Interviewer: The target is a hexapeptide-repeat transferase from Desulfopila aestuarii: MADVEVRGAVIGLRSVIGAGTTINDSVLMGNDYYGTENNDGKRIPPGIGRNCHIEKAIIDKNVSIGDNCYVSPEGKTDGDFSLFCIRDGVIVIPKGTIIAAGTTL

The starting binder is a nanobody: EVQLVESGGGLVQPGGSLRLSCTASGMTSSLNIMGWYRQAPGNQRELAATIFSGGSTDYADSVKGRFTISRDKNTVYLQMNSLKPEDTAVYYCHLLELSARAGLQQYWGQGTQVTVSS

Backbone model:
């Protein structure tokens, strides 16, 4: 059973989302290719890991987000940050960005 | 109120080209995705191409290399080259807007018919 919760979101082509992840009020632009299935169980970018929480975000193409990440604009004002920006209270993660596991944005 | 006005559909022979356009009015967010979906008789509506206001594009495998999406602010274009009979469908302009206050909002055009037939 895939324990992925999606509410008010659009999931783009070739998206990969790990179990336990929640996605609310967000758009995933999708990927140029599926995150590859691999014969040794290793997940290859792009894709979103397990047990993440994503809300009020636009995740651009070919973004990799590791396990246990928290992505929310809550508590932040609009502006530019090193790995993302916030516009109109929405986090935008640019294409190709890699977010290490365990990151809180 | 958001309104999407499409144009450019029509009848064309296989191998031909068409250019669709769609202008969005009443948009309230600079964070938006515009695109084109299509629906052939007896099929589900499927994504053909999208373009993010930040510039990123995506294409269904069935149209990649033949269709090109572009935009100028609130107007999106779909250049369709090397058209095949299987491209026959109603093409719908699509807009997604996202903001913290309003969340995700979807809007659809009325559709424009594209027919590829000899």
């Amino acid at each position: 059973m895939a324990d992925v919760e999606v509410r008010g979101a659009v999931i783009g082509l070739r998206s990969v989302i790990g179990a336990g992840t929640t996605i609310n009020d967000s758009v995933l632009m999708g990927n140029d290719y599926y995150g590859t299935e691999n014969n040794d169980g290793k997940r290859i970018p792009p894709g979103i890991g397990r047990n993440c929480h994503i809300e009020k975000a636009i995740i651009d193409k070919n973004v990799s987000i590791g396990d246990n990440c928290y992505v929310s604009p809550e508590g932040k004002t609009d502006g530019d940050f090193s790995l993302f920006c916030i516009r109109d209270g929405v986090i935008v993660i640019p294409k190709g960005t890699i977010i290490a596991a365990g990151t809180t944005l | 109120e958001v309104q999407l006005v499409e144009s450019g559909g029509g009848l064309v022979q296989p191998g031909g080209s068409l250019r669709l356009s769609c202008t969005a009015s009443g948009m309230t967010s600079s964070l938006n995705i515009m695109g084109w979906y299509r629906q052939a008789p007896g099929n589900q509506r499927e994504l053909a191409a999208t373009i993010f206001s930040g510039g990123s594009t995506d294409y269904a495998d069935s149209v990649k290399g033949r269709f090109t999406i572009s935009r100028d602010k609130n107007t999106v274009y779909l250049q369709m080259n090397s058209l095949k009979p299987e491209d026959t469908a109603v093409y719908y302009c699509h807009l997604l807007e996202l903001s913290a206050r309003a969340g995700l909002q979807q809007y659809w055009g009325q559709g424009t018919q594209v027919t590829v037939s000899s």

Where do they meet?

Designer: Along the target's strands, around hydrophobic V10, V27, I58 and V90, and its adjoining loops, which carry M29 and charged R14, D60, K61 and D88. All structures and binding effects here are computed, not measured. Numbering is sequential along each chain, and residues are the binder's unless I say target.

Interviewer: What does D58W+A100P do?

Designer: Predicted binding is far weaker. D58 in CDR2 had salt bridges to target R14 and K61, and A100 in CDR3 a backbone hydrogen bond to target D88. Tryptophan lacks the charge and proline the amide hydrogen, but no reliable pose emerges to show what matters.

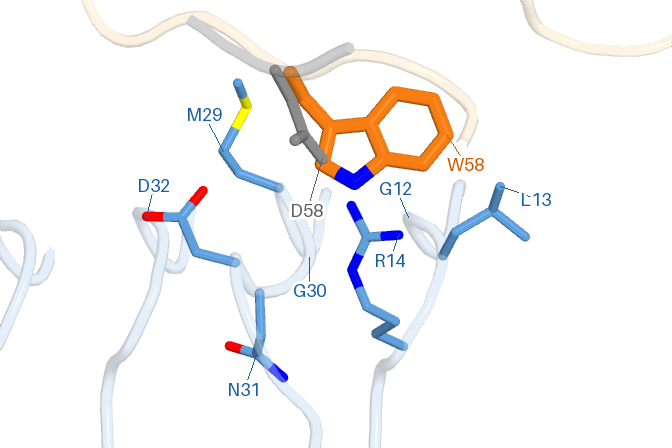
D58W is shown near target R14 and D32, with the old side chain gray, the new orange and target residues blue. Dashes in these pictures mark polar contacts in a single prediction; the discussion ignores those that don't recur across predictions.

Interviewer: And F52I+S56P+A100P?

Designer: It is much less likely to bind, by the model, and its placement is uncertain. In CDR2, F52 lay against target M29, I58, D60 and V92, while S56 hydrogen-bonded to target D60. The prolines may distort both loops.

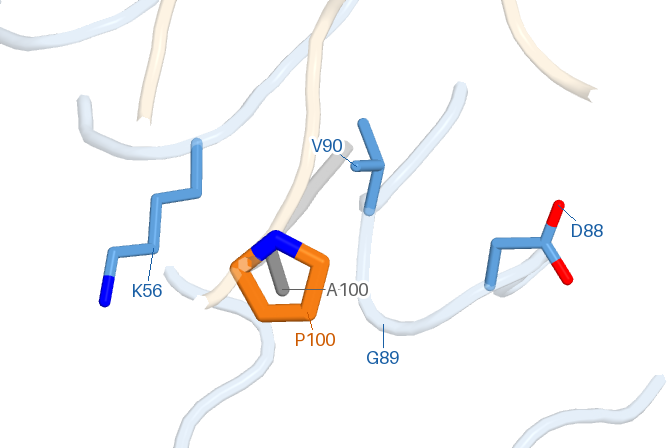
A100P is shown beside target D88 and G89.

Interviewer: What about F52L+S56W+L96A?

Designer: Predicted affinity decreases. L52 retains only target M29, W56 loses the bond to target D60, and A96 in CDR3 largely gives up leucine's packing against target V10 and V27. New contacts elsewhere apparently cannot compensate.

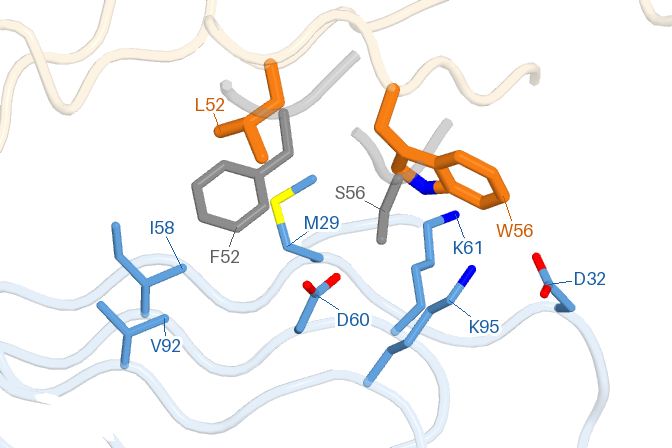
F52L and S56W appear with target M29, D60 and K61.

Interviewer: How does L96V+L98Y+S99F fare?

Designer: The modelled interaction gets far weaker, with no dependable pose. L98 sat against target D25, I58 and V90, where tyrosine may be too bulky.

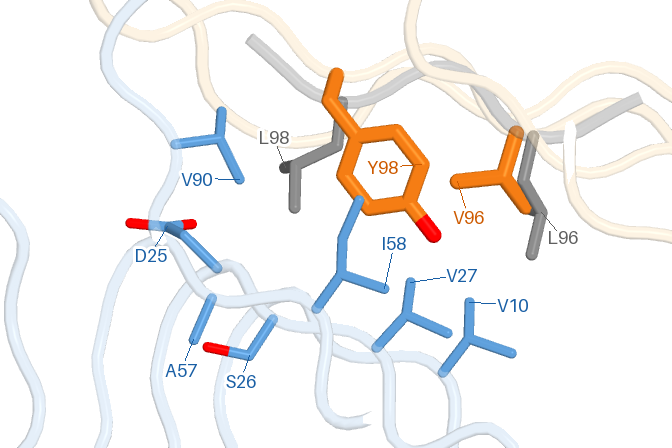
L98Y and L96V appear with target V10, V27 and I58.

Interviewer: And T57F+D58M?

Designer: Predicted binding is stronger, so this replaces the start as the current lead. F57 keeps the backbone bond to target K61. M58 trades salt bridges for packing against target L13, G30, N31 and K61, and removes a negative charge near target D32. Packing and relieved repulsion may both help, though neither swap is tested alone.

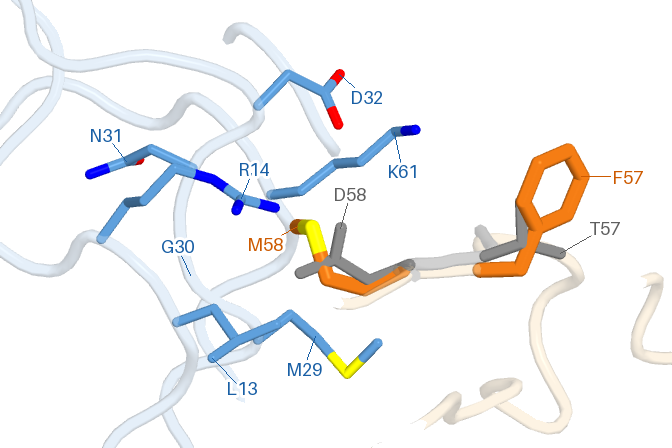
D58M and T57F are shown near target L13, D32 and K61.

Interviewer: What happens with F52I+M58D?

Designer: Predicted affinity decreases sharply. Aspartate regains its salt bridges, but also its proximity to target D32. I52 reaches only target I58, and Y59 loses its backbone bond to target R14. The bridges seem a poor exchange for these losses.

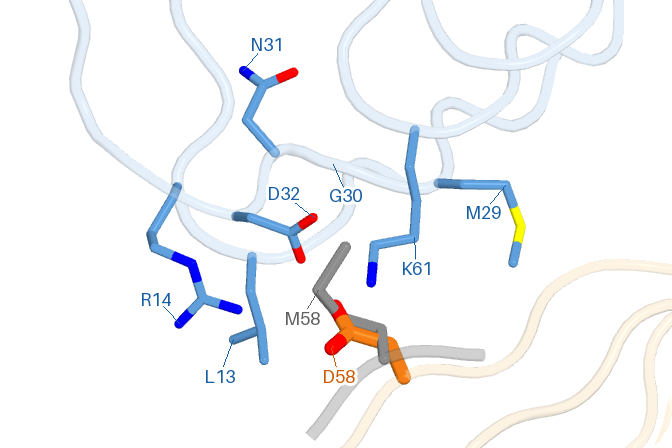
M58D is shown with target R14, D32 and K61.

Interviewer: And L31F+L104R?

Designer: By the model, this is far less likely to bind, and no pose is convincing. L31 in CDR1 nestled against target I58, R87, V90 and V92, and L104 in CDR3 against target A9 and V27. These mostly nonpolar patches may resist a rigid ring or a charge.

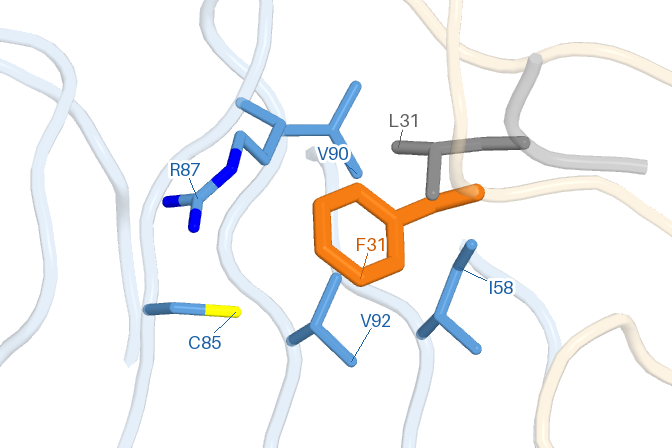
L31F appears among target I58, R87, V90 and V92.

Interviewer: What of S56V+L98F+S99R?

Designer: Predicted binding is much weaker, leaving the geometry unresolved. Valine lacks serine's hydroxyl for target D60, and phenylalanine may crowd leucine's place by target I58 and V90.

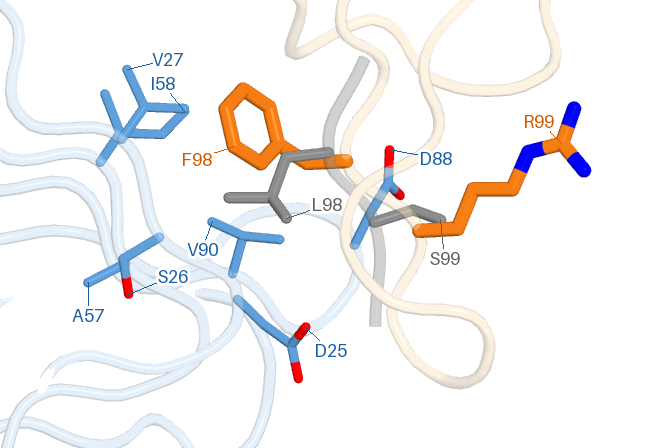
L98F and S99R appear with target I58, D88 and V90.

Interviewer: And F52N+A100K?

Designer: Predicted affinity is about unchanged, and the current lead stays. N52 keeps target M29 and hydrogen-bonds to target D60, perhaps offsetting the ring's lost packing. K100 preserves alanine's contacts with target D88 and G89.

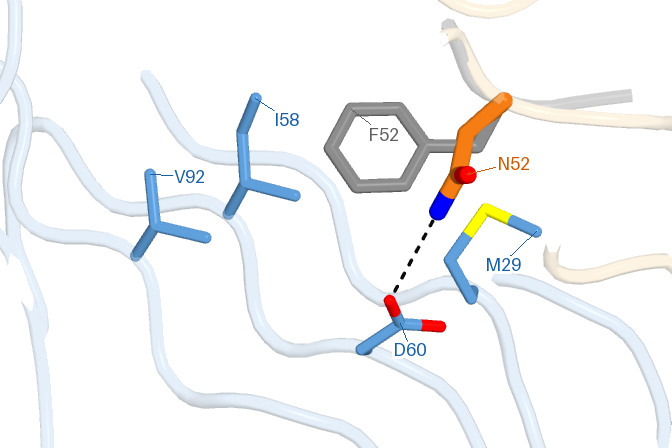
F52N is shown beside target M29 and D60.

Interviewer: How about L31D+F57W+L96I?

Designer: The modelled interaction gets much weaker. Without a trustworthy pose I can only infer, but D31 would bring a charge to hydrophobic target I58, V90 and V92, where shedding its water is costly.

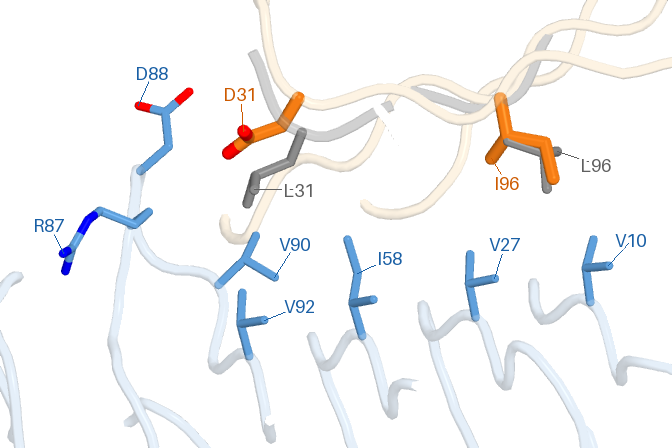
L31D and L96I are laid onto the earlier design's pose, near target V27, I58 and V90.

Interviewer: What does S56H+Y59E give?

Designer: Far weaker predicted binding. Yet H56 still bonds to target D60 and adds contact with target K95, while E59 keeps the backbone bond to target R14. F52 loses touch with target D60, but the contacts hardly explain so large a drop.

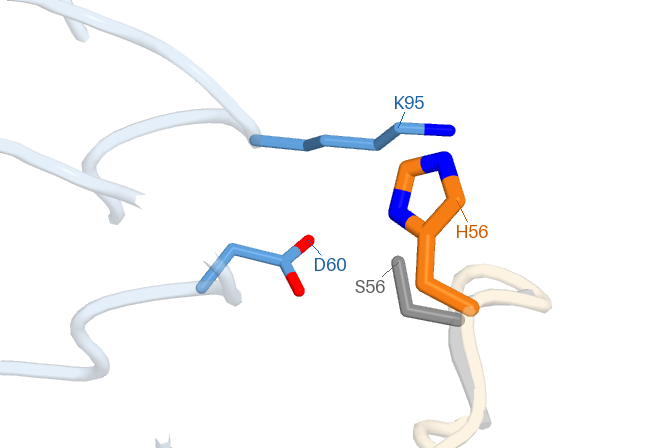
S56H is shown with target D60 and K95.

Interviewer: And F52L+S56P+M58D?

Designer: Predicted affinity decreases steeply, and the binder has no clear placement. The swaps remove the ring by target M29, the hydroxyl for target D60 and the methionine against target L13, probably undermining CDR2's hold.

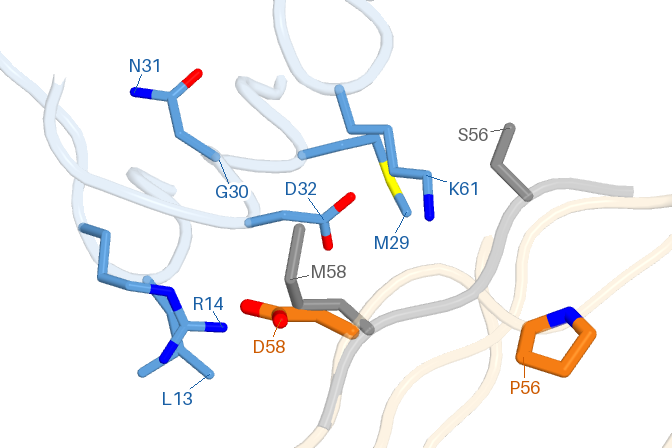
M58D and S56P are laid onto the earlier design's pose, near target R14, D32 and K61.

Interviewer: What about S56A+L104P?

Designer: The model makes it much less likely to bind, with no settled pose. Alanine's side chain cannot bond to target D60, and proline may bend CDR3 away from target A9 and V27.

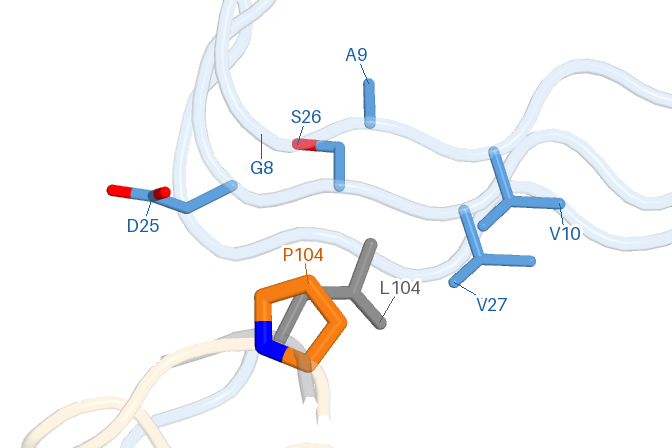
L104P appears near target A9 and V27.

Interviewer: How does the round with S29Y+S99Y+L104F go?

Designer: Predicted binding is far weaker. Both tyrosines merely graze the target, as the serines did. F104 covers target G8, A9 and V10 but leaves target V27. L98 loses target A57, and A100 its bond to target D88, suggesting that the bulk displaces CDR3.

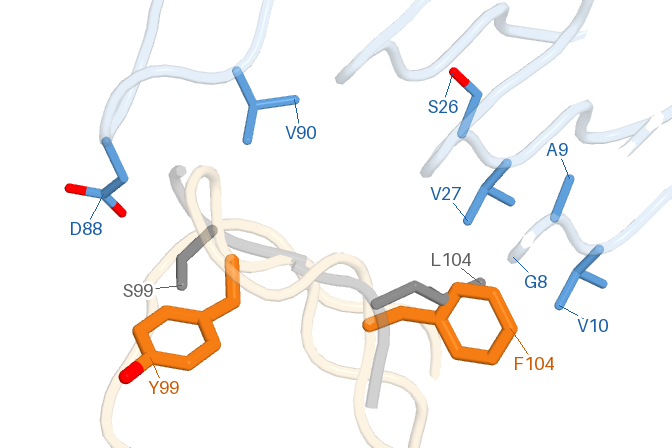
L104F and S99Y appear with target A9, V10, V27 and V90.

Interviewer: And S30R+F52Y?

Designer: Predicted affinity increases, making this the current lead. S30 in CDR1 had no steady contact, whereas R30 forms a salt bridge with target D88, despite nearby target R87. Y52 keeps a ring against target M29, I58 and D60. Both it and L31 lose target V92, and A100 loses its backbone bond. The bridge may outweigh that, but the swaps aren't separated.

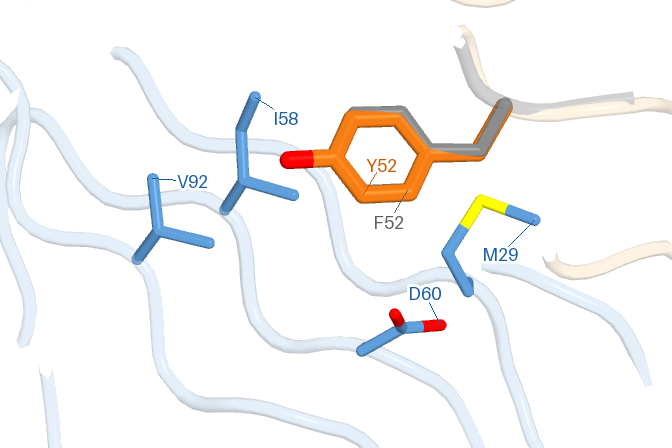
F52Y is shown with target M29, I58, D60 and V92.

Interviewer: What comes of R30F+L98V+S99A?

Designer: The modelled interaction gets weaker. F30 only brushes target D88, and the shorter V98 no longer reaches target A57. A new backbone bond from A100 to target K56 seems insufficient to replace the salt bridge and packing.

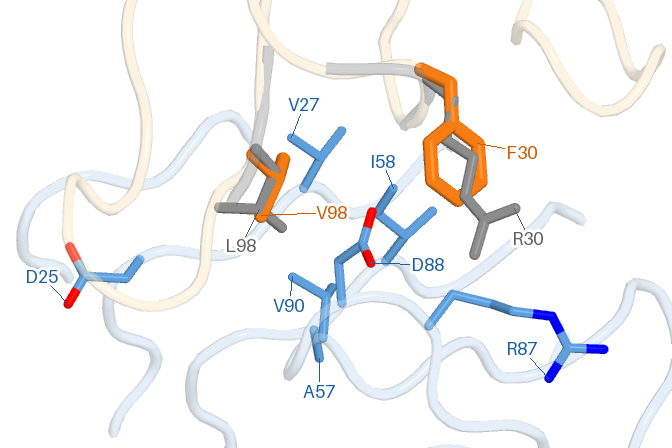
L98V and R30F appear with target A57, I58 and D88.

Interviewer: And S56H+Y59W?

Designer: Predicted binding is much weaker, and no credible pose results. S56 bonded to target D60, and Y59's backbone to target R14. Larger side chains may unsettle that stretch of CDR2.

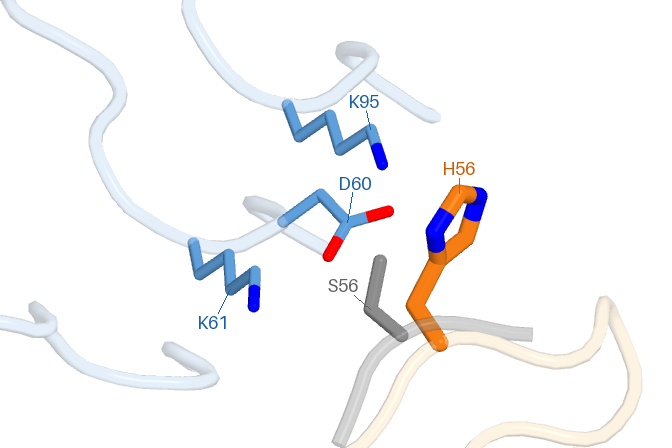
S56H appears near target D60, K61 and K95.

Interviewer: What about T50W+L96M+S99M?

Designer: The modelled interaction gets stronger, and this becomes the current lead. T50 in CDR2 scarcely reached target M29, while W50 packs against target V10, G12 and M29. M96 keeps target V10 and V27, and M99 just skims target V90. Tryptophan plausibly fills unused space, though the methionines may contribute.

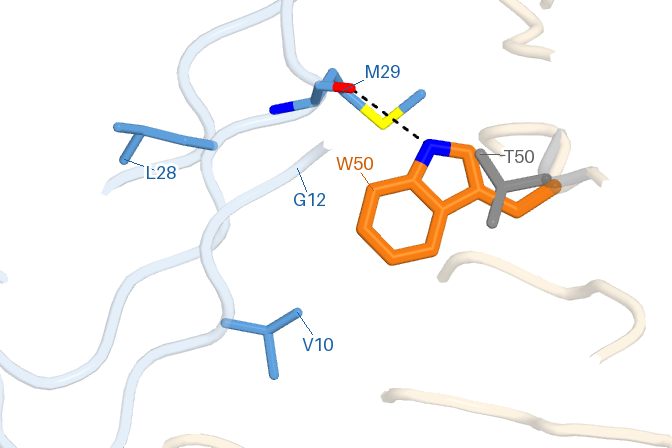
T50W is shown with target V10, G12 and M29.

Interviewer: Which design is best overall?

Designer: That one, carrying S30R+T50W+F52Y+T57F+D58M+L96M+S99M, with a confidently modelled interface and far stronger predicted binding than the start: EVQLVESGGGLVQPGGSLRLSCTASGMTSRLNIMGWYRQAPGNQRELAAWIYSGGSFMYADSVKGRFTISRDKNTVYLQMNSLKPEDTAVYYCHLMELMARAGLQQYWGQGTQVTVSS

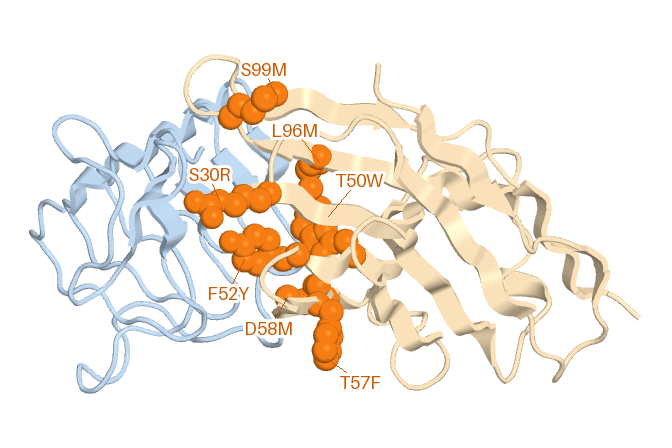
The whole complex shows the target pale blue, the binder pale orange and side chains changed from the start as orange spheres.

Interviewer: So what does this target want from a binder?

Designer: The predictions favor broad hydrophobic coverage: leucines at 31 and 98 over target I58 and V90, I33, M96 and L104 around target V27, W50 and Y52 over target M29, and methionine rather than aspartate at 58. Position 52 also appears to tolerate a hydrogen-bonding asparagine.

Around that patch, they favor R30 facing target D88, a small serine at 56 bonding to target D60, D61 pairing with target R14, and backbone bonds from 57 and 59. They disfavor prolines at 56, 100 and 104, other replacements for S56, and aromatic or charged substitutes for those leucines. Since every swap came with others, these preferences remain inferences.